# Antibody Fv variants against a Capnocytophaga RelE/ParE family protein

The target was a plasmid stabilization system protein of the RelE/ParE family from Capnocytophaga, or possibly one domain of it.

Target sequence: MEVNWTNEAIESLRETLSYWSERNHSDVYSNKIIDEVESIETFLKEKPTQLSRFIEKIKLYKILIMKGKFALYYDFIEEENVIIIKFFRSTKQKPIGE

Starting Fv, with heavy (HC) and light (LC) chains each numbered sequentially: VH: QVQLVQSGAEVKKPGSSVKVSCKASGYYFKINPVSWVRQAPGQGLEYLGYIDPANDKTNYNEKFKGRVTITADKSTSTAYMELSSLRSEDTAVYYCARIKKTMFYLSPFDVWGQGTMVTVSS VL: DVVMTQSPLSLPVTLGQPASISCRSSQSVEDDLGRNFLNWFQQRPGQSPRRLIYKASSRASGVPDRFSGSGSGTDFTLKISRVEAEDVGVYYCMQSNKLPYTFGQGTKLEIK

Predicted starting complex, target first:
Amino acid sequence: MEVNWTNEAIESLRETLSYWSERNHSDVYSNKIIDEVESIETFLKEKPTQLSRFIEKIKLYKILIMKGKFALYYDFIEEENVIIIKFFRSTKQKPIGE
Amino acid sequence: QVQLVQSGAEVKKPGSSVKVSCKASGYYFKINPVSWVRQAPGQGLEYLGYIDPANDKTNYNEKFKGRVTITADKSTSTAYMELSSLRSEDTAVYYCARIKKTMFYLSPFDVWGQGTMVTVSS
Amino acid sequence: DVVMTQSPLSLPVTLGQPASISCRSSQSVEDDLGRNFLNWFQQRPGQSPRRLIYKASSRASGVPDRFSGSGSGTDFTLKISRVEAEDVGVYYCMQSNKLPYTFGQGTKLEIK
């Protein structure tokens, strides 16, 4: 099973990493975000729906990272054996489909 | 198993066109771009362009000045590269290669096709 | 276009000895997050290229740990700690920070 990212999700993560590195004058927090996203990708490959909330209005799963500071929204296409990360967002932003 | 399988070798005359296919299997074709790279005999690697099947957007190396057209058929998981107005210096092995959409960047050329020899001679 | 310059272009090496290949870019391949979009490929005789290293220092899956990449900005190095017979081939660096993607000229590694 692979994990793929939409262009929008890639750009949102890049913008978040850039914002925190610039604000902190350090990559330490951005690297923690990267590490946790990598861990979540690995977990989702094994247990794609176990710890996620399904959001019916948009038909996507949602999982929280960084002690609830950020959310990953993803599609699990079982017949294609793929997870597609569609959105990456701060939880300070308005939730998608809620 | 992630795999890219290309069409067979071609012999072409100058001024004609060639269309090479690249069939993908073992991964989600619809979101991951396919790129084309060529290698003239005894020479290095040269980027031609890519297509993103998610939105059909393309990028082309300007060196080829509109002679290259890259397309994708999502229903068959197949990418195509067409090179027109062939010249003898277009004699090369043509490769397709995947660009994987990863966590926060495009990861280039993690999987390659077997190559297609295109020979342009009179 | 970003010009990639490799050295040496020919690299004869004794089995079991280290090898080092340099790649220099005409402009930085580093993005605003400090990521270096520098890739290394190996092409064995008669075969398709194979990715060895991405993001300057990350080994691709299945690549032996005797291969390592380093560098940042404009100067990059591929090292093989102990050359084996199967390492014979041509090694290419490629930048993927700006389109068009551009390759170095290649370094032919041979056993002497």

All structures and binding effects described here were predicted by computation, and none was measured.

## Trial 1: HC Lys101→Gln

HC Lys101, in CDR-H3, formed a main-chain hydrogen bond with the backbone of target Trp5, hydrogen-bonded to target Asn7 and lay against target Ile10. With the change to Gln, the predicted association with the target seemed to deteriorate sharply.

The variant could not be placed reliably on the target, so no new contacts could be read. Lysine's reach or positive charge may have mattered. The starting design remained the baseline.

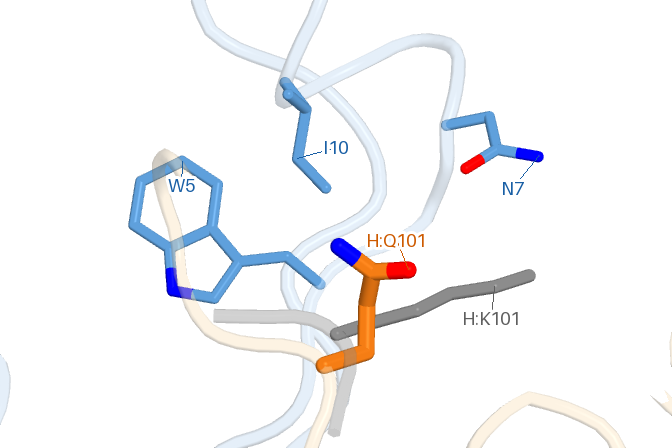
HC Lys101→Gln, with the old side chain in gray, the new one in orange, and target Trp5, Asn7 and Ile10 in blue. Throughout, dashed lines are the polar contacts of just the one model drawn; a bond that most other predictions lack is treated as absent in the text.

## Trial 2: HC Ile31→Gln

HC Ile31, in CDR-H1, rested on target Asn4 and Thr6. For predicted binding, the change to Gln was very harmful.

Gln31 still touched target Thr6 and hydrogen-bonded to the backbone of target Asn7, but left Asn4. Nearby, HC Tyr28 lost its packing on target Ile77, Glu80 and Val82. A compact, branched side chain may have held the loop in place better than a flexible polar one.

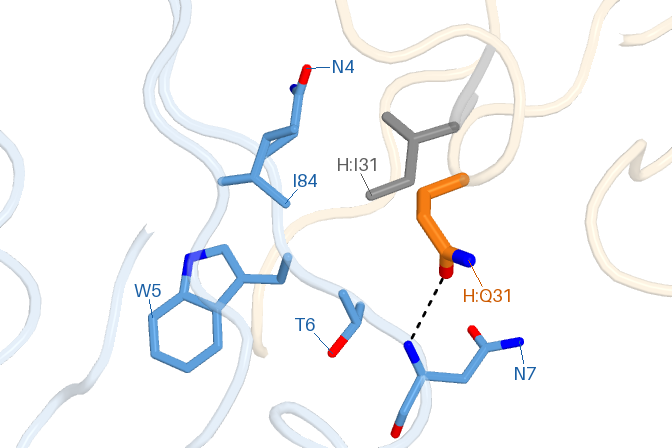
HC Ile31→Gln beside target Asn4, Thr6 and Asn7.

## Trial 3: HC Thr102→Pro

HC Thr102, in CDR-H3, only grazed target Trp5 and Ile10. Checked Pro here in silico; it looked like a major binder downgrade.

Pro102 made similarly faint contact, with target Val3 and Trp5, so the contacts did not explain the loss. Proline restricts the backbone and removes its amide hydrogen, which may have been costly between the closely engaged HC Lys101 and Met103.

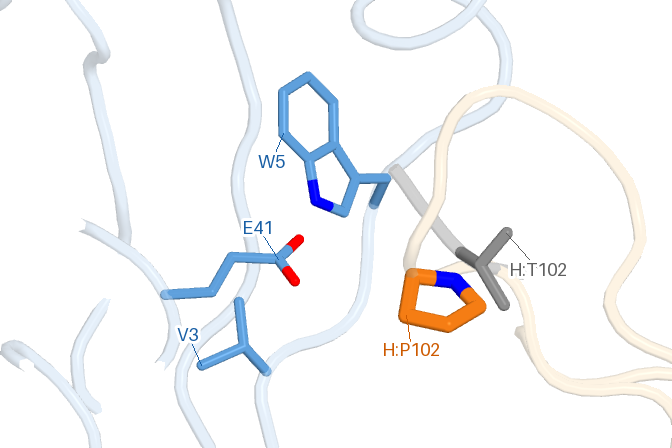
HC Thr102→Pro near target Val3, Trp5 and Glu41.

## Trial 4: HC Ile31→Tyr

Tyr replaced HC Ile31, which sat against target Asn4 and Thr6 in the still unchanged baseline. With this change, the modelled association seemed to deteriorate greatly.

Tyr31 packed against target Thr6 and Ile84, while HC Lys101 lost its backbone hydrogen bond to target Trp5. The bulky ring may have shifted the binder enough to disturb the pairing of CDR-H3 with the target strand.

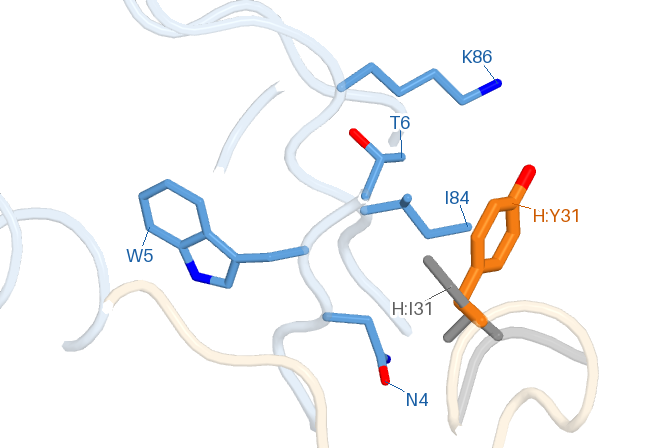
HC Ile31→Tyr with target Asn4, Trp5, Thr6 and Ile84.

## Trial 5: HC Tyr105→Trp

HC Tyr105, in CDR-H3, made only light contact with target Ile10. For computed binding to the target, the change to Trp was beneficial.

Trp105 settled against target Ile10, and HC Asp52 gained a hydrogen bond to target Asn7. Either the fuller hydrophobic contact or a small adjustment of the neighboring loops could have helped. This variant became the baseline.

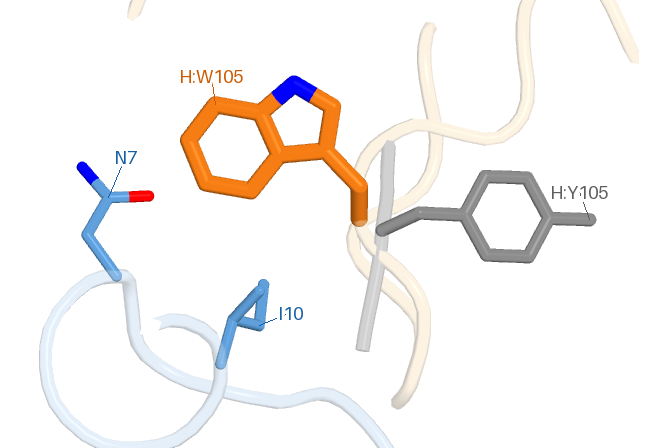
HC Tyr105→Trp near target Asn7 and Ile10.

## Trial 6: HC Arg98→Tyr

HC Arg98, at the base of CDR-H3, formed a salt bridge with target Glu2. Checked Tyr in its place computationally; it looked like a large downgrade.

Tyr98 had no lasting contact with the target. HC Ile31 also came off target Thr6, and HC Met103 off target Ile34. A neutral ring could not replace the charge pair, which probably helped to position the surrounding interface.

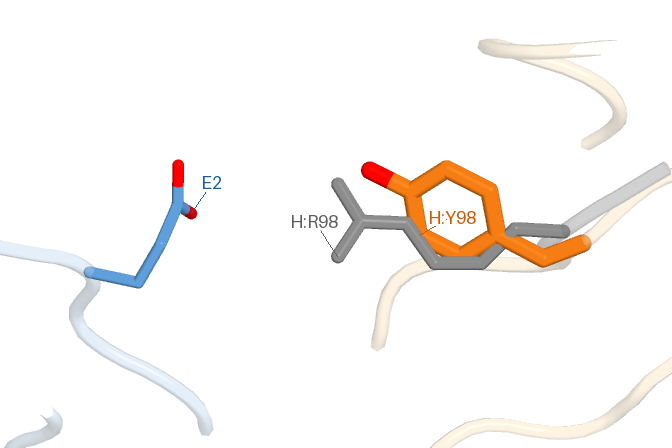
HC Arg98→Tyr beside target Glu2.

## Trial 7: HC Ile31→Tyr with HC Trp105 present

Tyr again replaced HC Ile31, which still contacted target Asn4 and Thr6 in the Trp105 baseline. With this change, the predicted association seemed to deteriorate severely.

This time Tyr31 leaned only on target Ile84, and the backbone bond between HC Lys101 and target Trp5 disappeared again. The same loss in both backgrounds suggested that the ring was too large for this site.

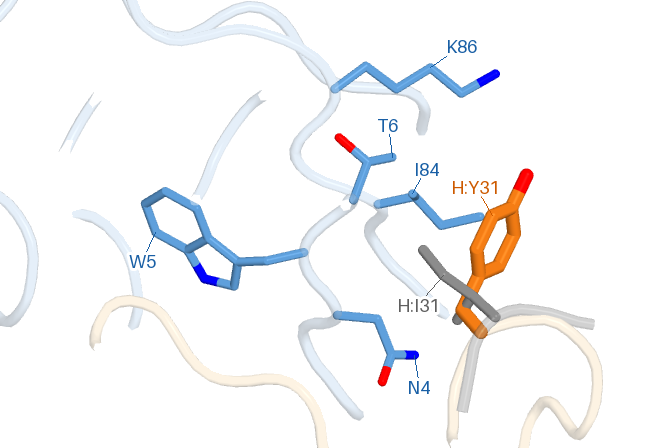
HC Ile31→Tyr near target Asn4, Thr6, Ile84 and Lys86.

## Trial 8: HC Arg98→His

His replaced HC Arg98, the salt-bridge partner of target Glu2. For modelled binding, the change was strongly harmful.

His98 made no persistent target contact, and CDR-H1 rearranged its packing. HC Tyr27 met target Glu80, HC Tyr28 exchanged target Ile77 and Ile84 for Glu2, and HC Ile31 exchanged target Thr6 for Ile84. Histidine is shorter than arginine and mostly uncharged, so, as with tyrosine, the missing salt bridge was the likely cause.

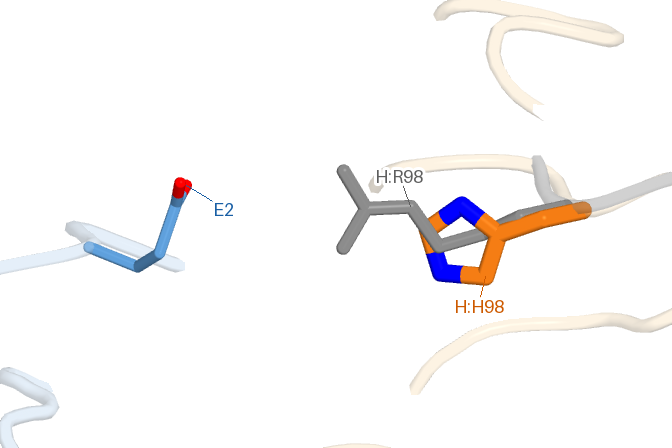
HC Arg98→His beside target Glu2.

## Trial 9: LC Arg35→Phe

LC Arg35, in CDR-L1, had no stable contact with the target. Checked the change to Phe in silico; it looked like a binder upgrade.

Phe35 brushed target Arg14 and Ile34, and LC Leu33 gained packing against target Arg14. HC Asp52 lost its bond to target Asn7, and HC Lys101 its packing on target Ile10. Removing a positive charge near target Arg14 may have eased repulsion, while the ring offered a nonpolar surface to target Ile34. LC Phe35 joined HC Trp105 in the baseline.

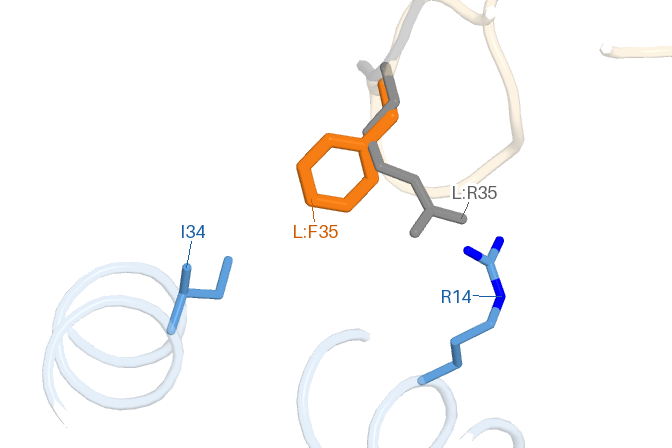
LC Arg35→Phe with target Arg14 and Ile34.

## Trial 10: HC Lys100→Tyr

HC Lys100, in CDR-H3, was also salt-bridged to target Glu2. With Tyr in its place, the computed association seemed to deteriorate.

Tyr100 lay against target Glu2 and hydrogen-bonded to the backbone of target Val3. However, HC Lys101 lost its backbone bond to target Trp5, HC Met103 left target Ile34, and HC Phe104 left target Glu38. The new contacts apparently did not repay the lost charge pair and the disturbed loop, and Lys100 was kept.

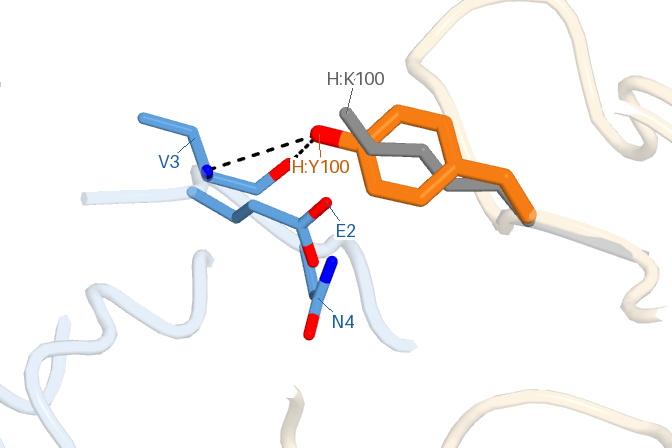
HC Lys100→Tyr along target Glu2, Val3 and Asn4.

## Trial 11: HC Lys101→Ile

In the baseline, HC Lys101 retained its backbone pairing with target Trp5 and its hydrogen bond to target Asn7. For predicted binding, the change to Ile was highly damaging.

No dependable bound arrangement emerged, leaving no contacts to explain the result. Since neither polar Gln nor hydrophobic Ile could stand in, the position probably depended on lysine's long, charged side chain as well as its backbone.

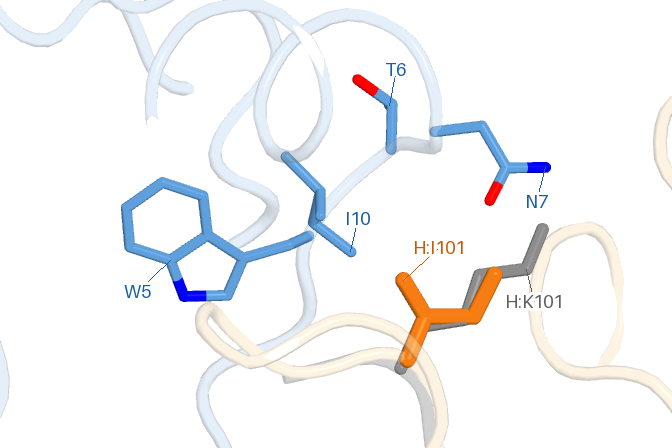
HC Lys101→Ile with target Trp5, Thr6, Asn7 and Ile10.

## Trial 12: HC Trp105→Gly

HC Trp105 rested against target Ile10, and the change to Gly removed its side chain altogether. Checked this in silico; it looked like an upgrade.

Gly105 only skimmed target Ile10, so the contacts did not account for the gain. Trp had outperformed Tyr, and Gly now outperformed Trp, which fitted no simple size preference. Glycine may have relaxed the loop backbone, or the arrival of LC Phe35 may have altered what suited this position. HC Gly105 was carried forward with LC Phe35 as the baseline.

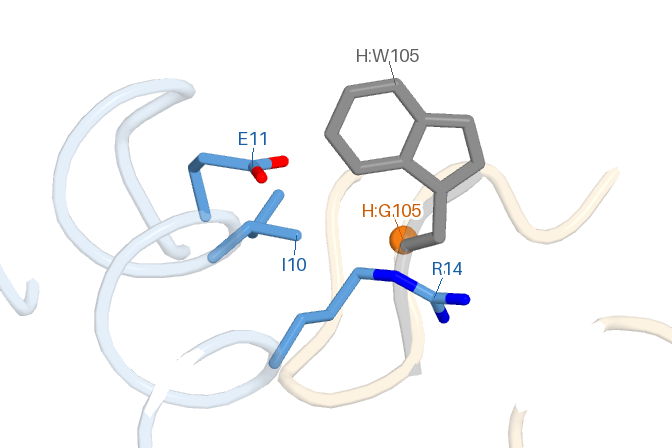
HC Trp105→Gly near target Ile10, Glu11 and Arg14.

## Trial 13: LC Asp31→Glu

LC Asp31, in CDR-L1, formed a salt bridge with target Arg14. With the change to Glu, the predicted association seemed to hold.

Glu31 kept the salt bridge, but LC Asp32 lost its own to the same arginine. The longer acid seemed to redistribute the charge pairing without net benefit, and the baseline kept Asp31.

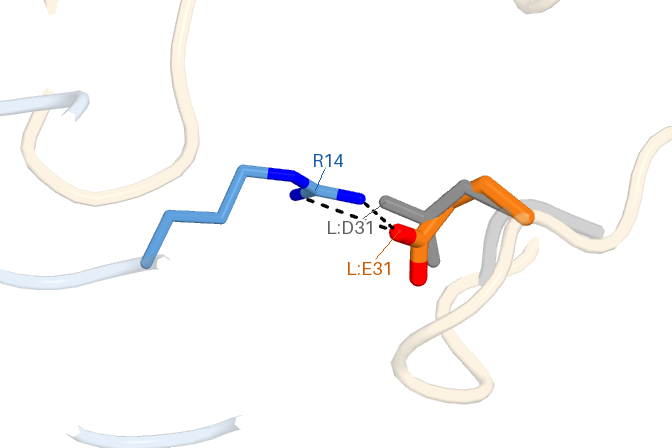
LC Asp31→Glu beside target Arg14.

## Trial 14: HC Met103→Leu

HC Met103, in CDR-H3, nestled among target Trp5, Leu13, Ile34, Val37 and Glu38. For modelled binding, the change to Leu was essentially inconsequential.

Leu103 preserved these contacts except the one with target Ile34. This largely hydrophobic patch appeared to accept either nonpolar side chain, the two being similar in size. Met103 stayed in the baseline.

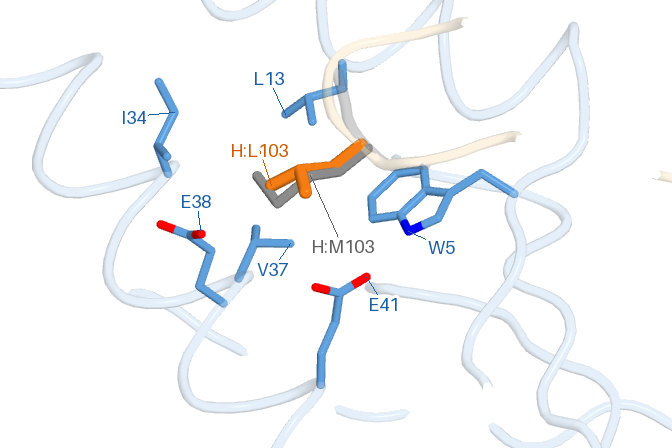
HC Met103→Leu among target Trp5, Leu13, Ile34, Val37 and Glu38.

## Trial 15: LC Asp31→Trp

Trp replaced LC Asp31, whose carboxylate paired with target Arg14. Checked the change in silico; it looked like a wash.

Trp31 packed against target Arg14, and LC Asp32 gained a hydrogen bond to target Ser18. LC Leu33 left target Arg14 and Ser18 and reached target Asp27. An aromatic ring can sit favorably against arginine, which may have offset the lost salt bridge. The change was not carried forward.

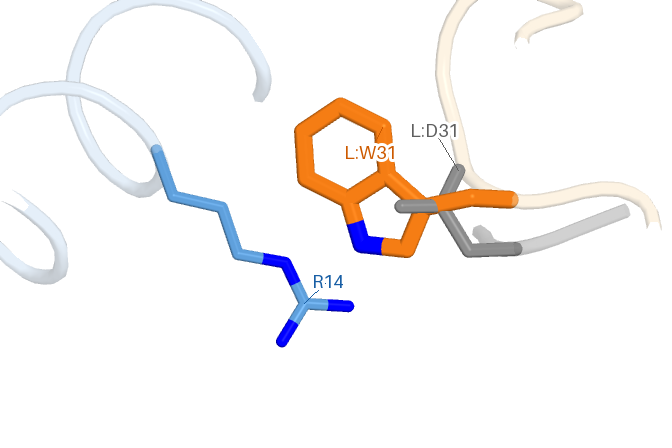
LC Asp31→Trp beside target Arg14.

## The resulting design: HC Tyr105→Gly + LC Arg35→Phe

The best design of the series was the baseline set in trial 12. It carried HC Tyr105→Gly + LC Arg35→Phe and was predicted to bind far better than the start, with a confidently modelled interface.

Its sequence: VH: QVQLVQSGAEVKKPGSSVKVSCKASGYYFKINPVSWVRQAPGQGLEYLGYIDPANDKTNYNEKFKGRVTITADKSTSTAYMELSSLRSEDTAVYYCARIKKTMFGLSPFDVWGQGTMVTVSS VL: DVVMTQSPLSLPVTLGQPASISCRSSQSVEDDLGFNFLNWFQQRPGQSPRRLIYKASSRASGVPDRFSGSGSGTDFTLKISRVEAEDVGVYYCMQSNKLPYTFGQGTKLEIK

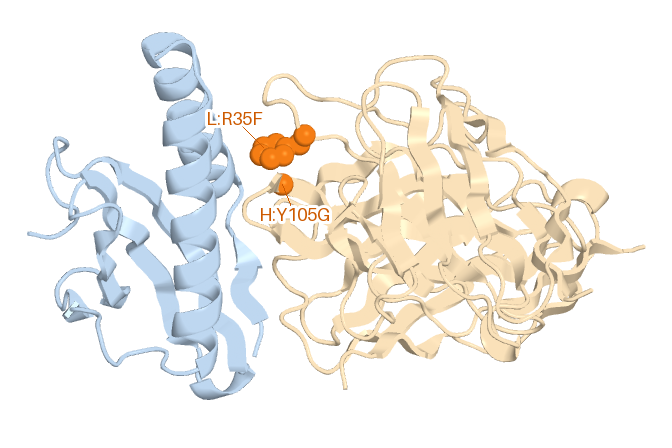
The whole final complex, with the target in pale blue, the binder in pale orange and the side chains that differ from the start as orange spheres.

## What the predictions favored

Along the target's N-terminal strand, the predictions favored long, positive side chains in CDR-H3: HC Arg98 and Lys100 for target Glu2, and HC Lys101 for target Trp5 and Asn7. Every replacement tried at these positions weakened predicted binding, as did every change that broke the backbone bond to target Trp5. In CDR-H1, compact, nonpolar HC Ile31 suited target Asn4 and Thr6. HC Asn32 bonded to target Asn4 and HC Tyr28 covered target Ile77, Glu80, Val82 and Ile84, though neither was varied.

Against the target's helices, the predictions favored nonpolar residues: Met or Leu at HC 103, and Phe over Arg at LC 35, which joined the unvaried HC Phe104 on target Ile34 in the best design. LC Asp31, Asp32 and Leu33 surrounded target Arg14, with Glu or Trp about as acceptable as Asp at LC 31. At HC 105, Gly was preferred to Trp with LC Phe35 present, despite making less contact.

The predictions argued against Gln or Tyr at HC 31, Pro at HC 102, Arg at LC 35 near target Arg14, and giving up the basic side chains at HC 98, 100 and 101.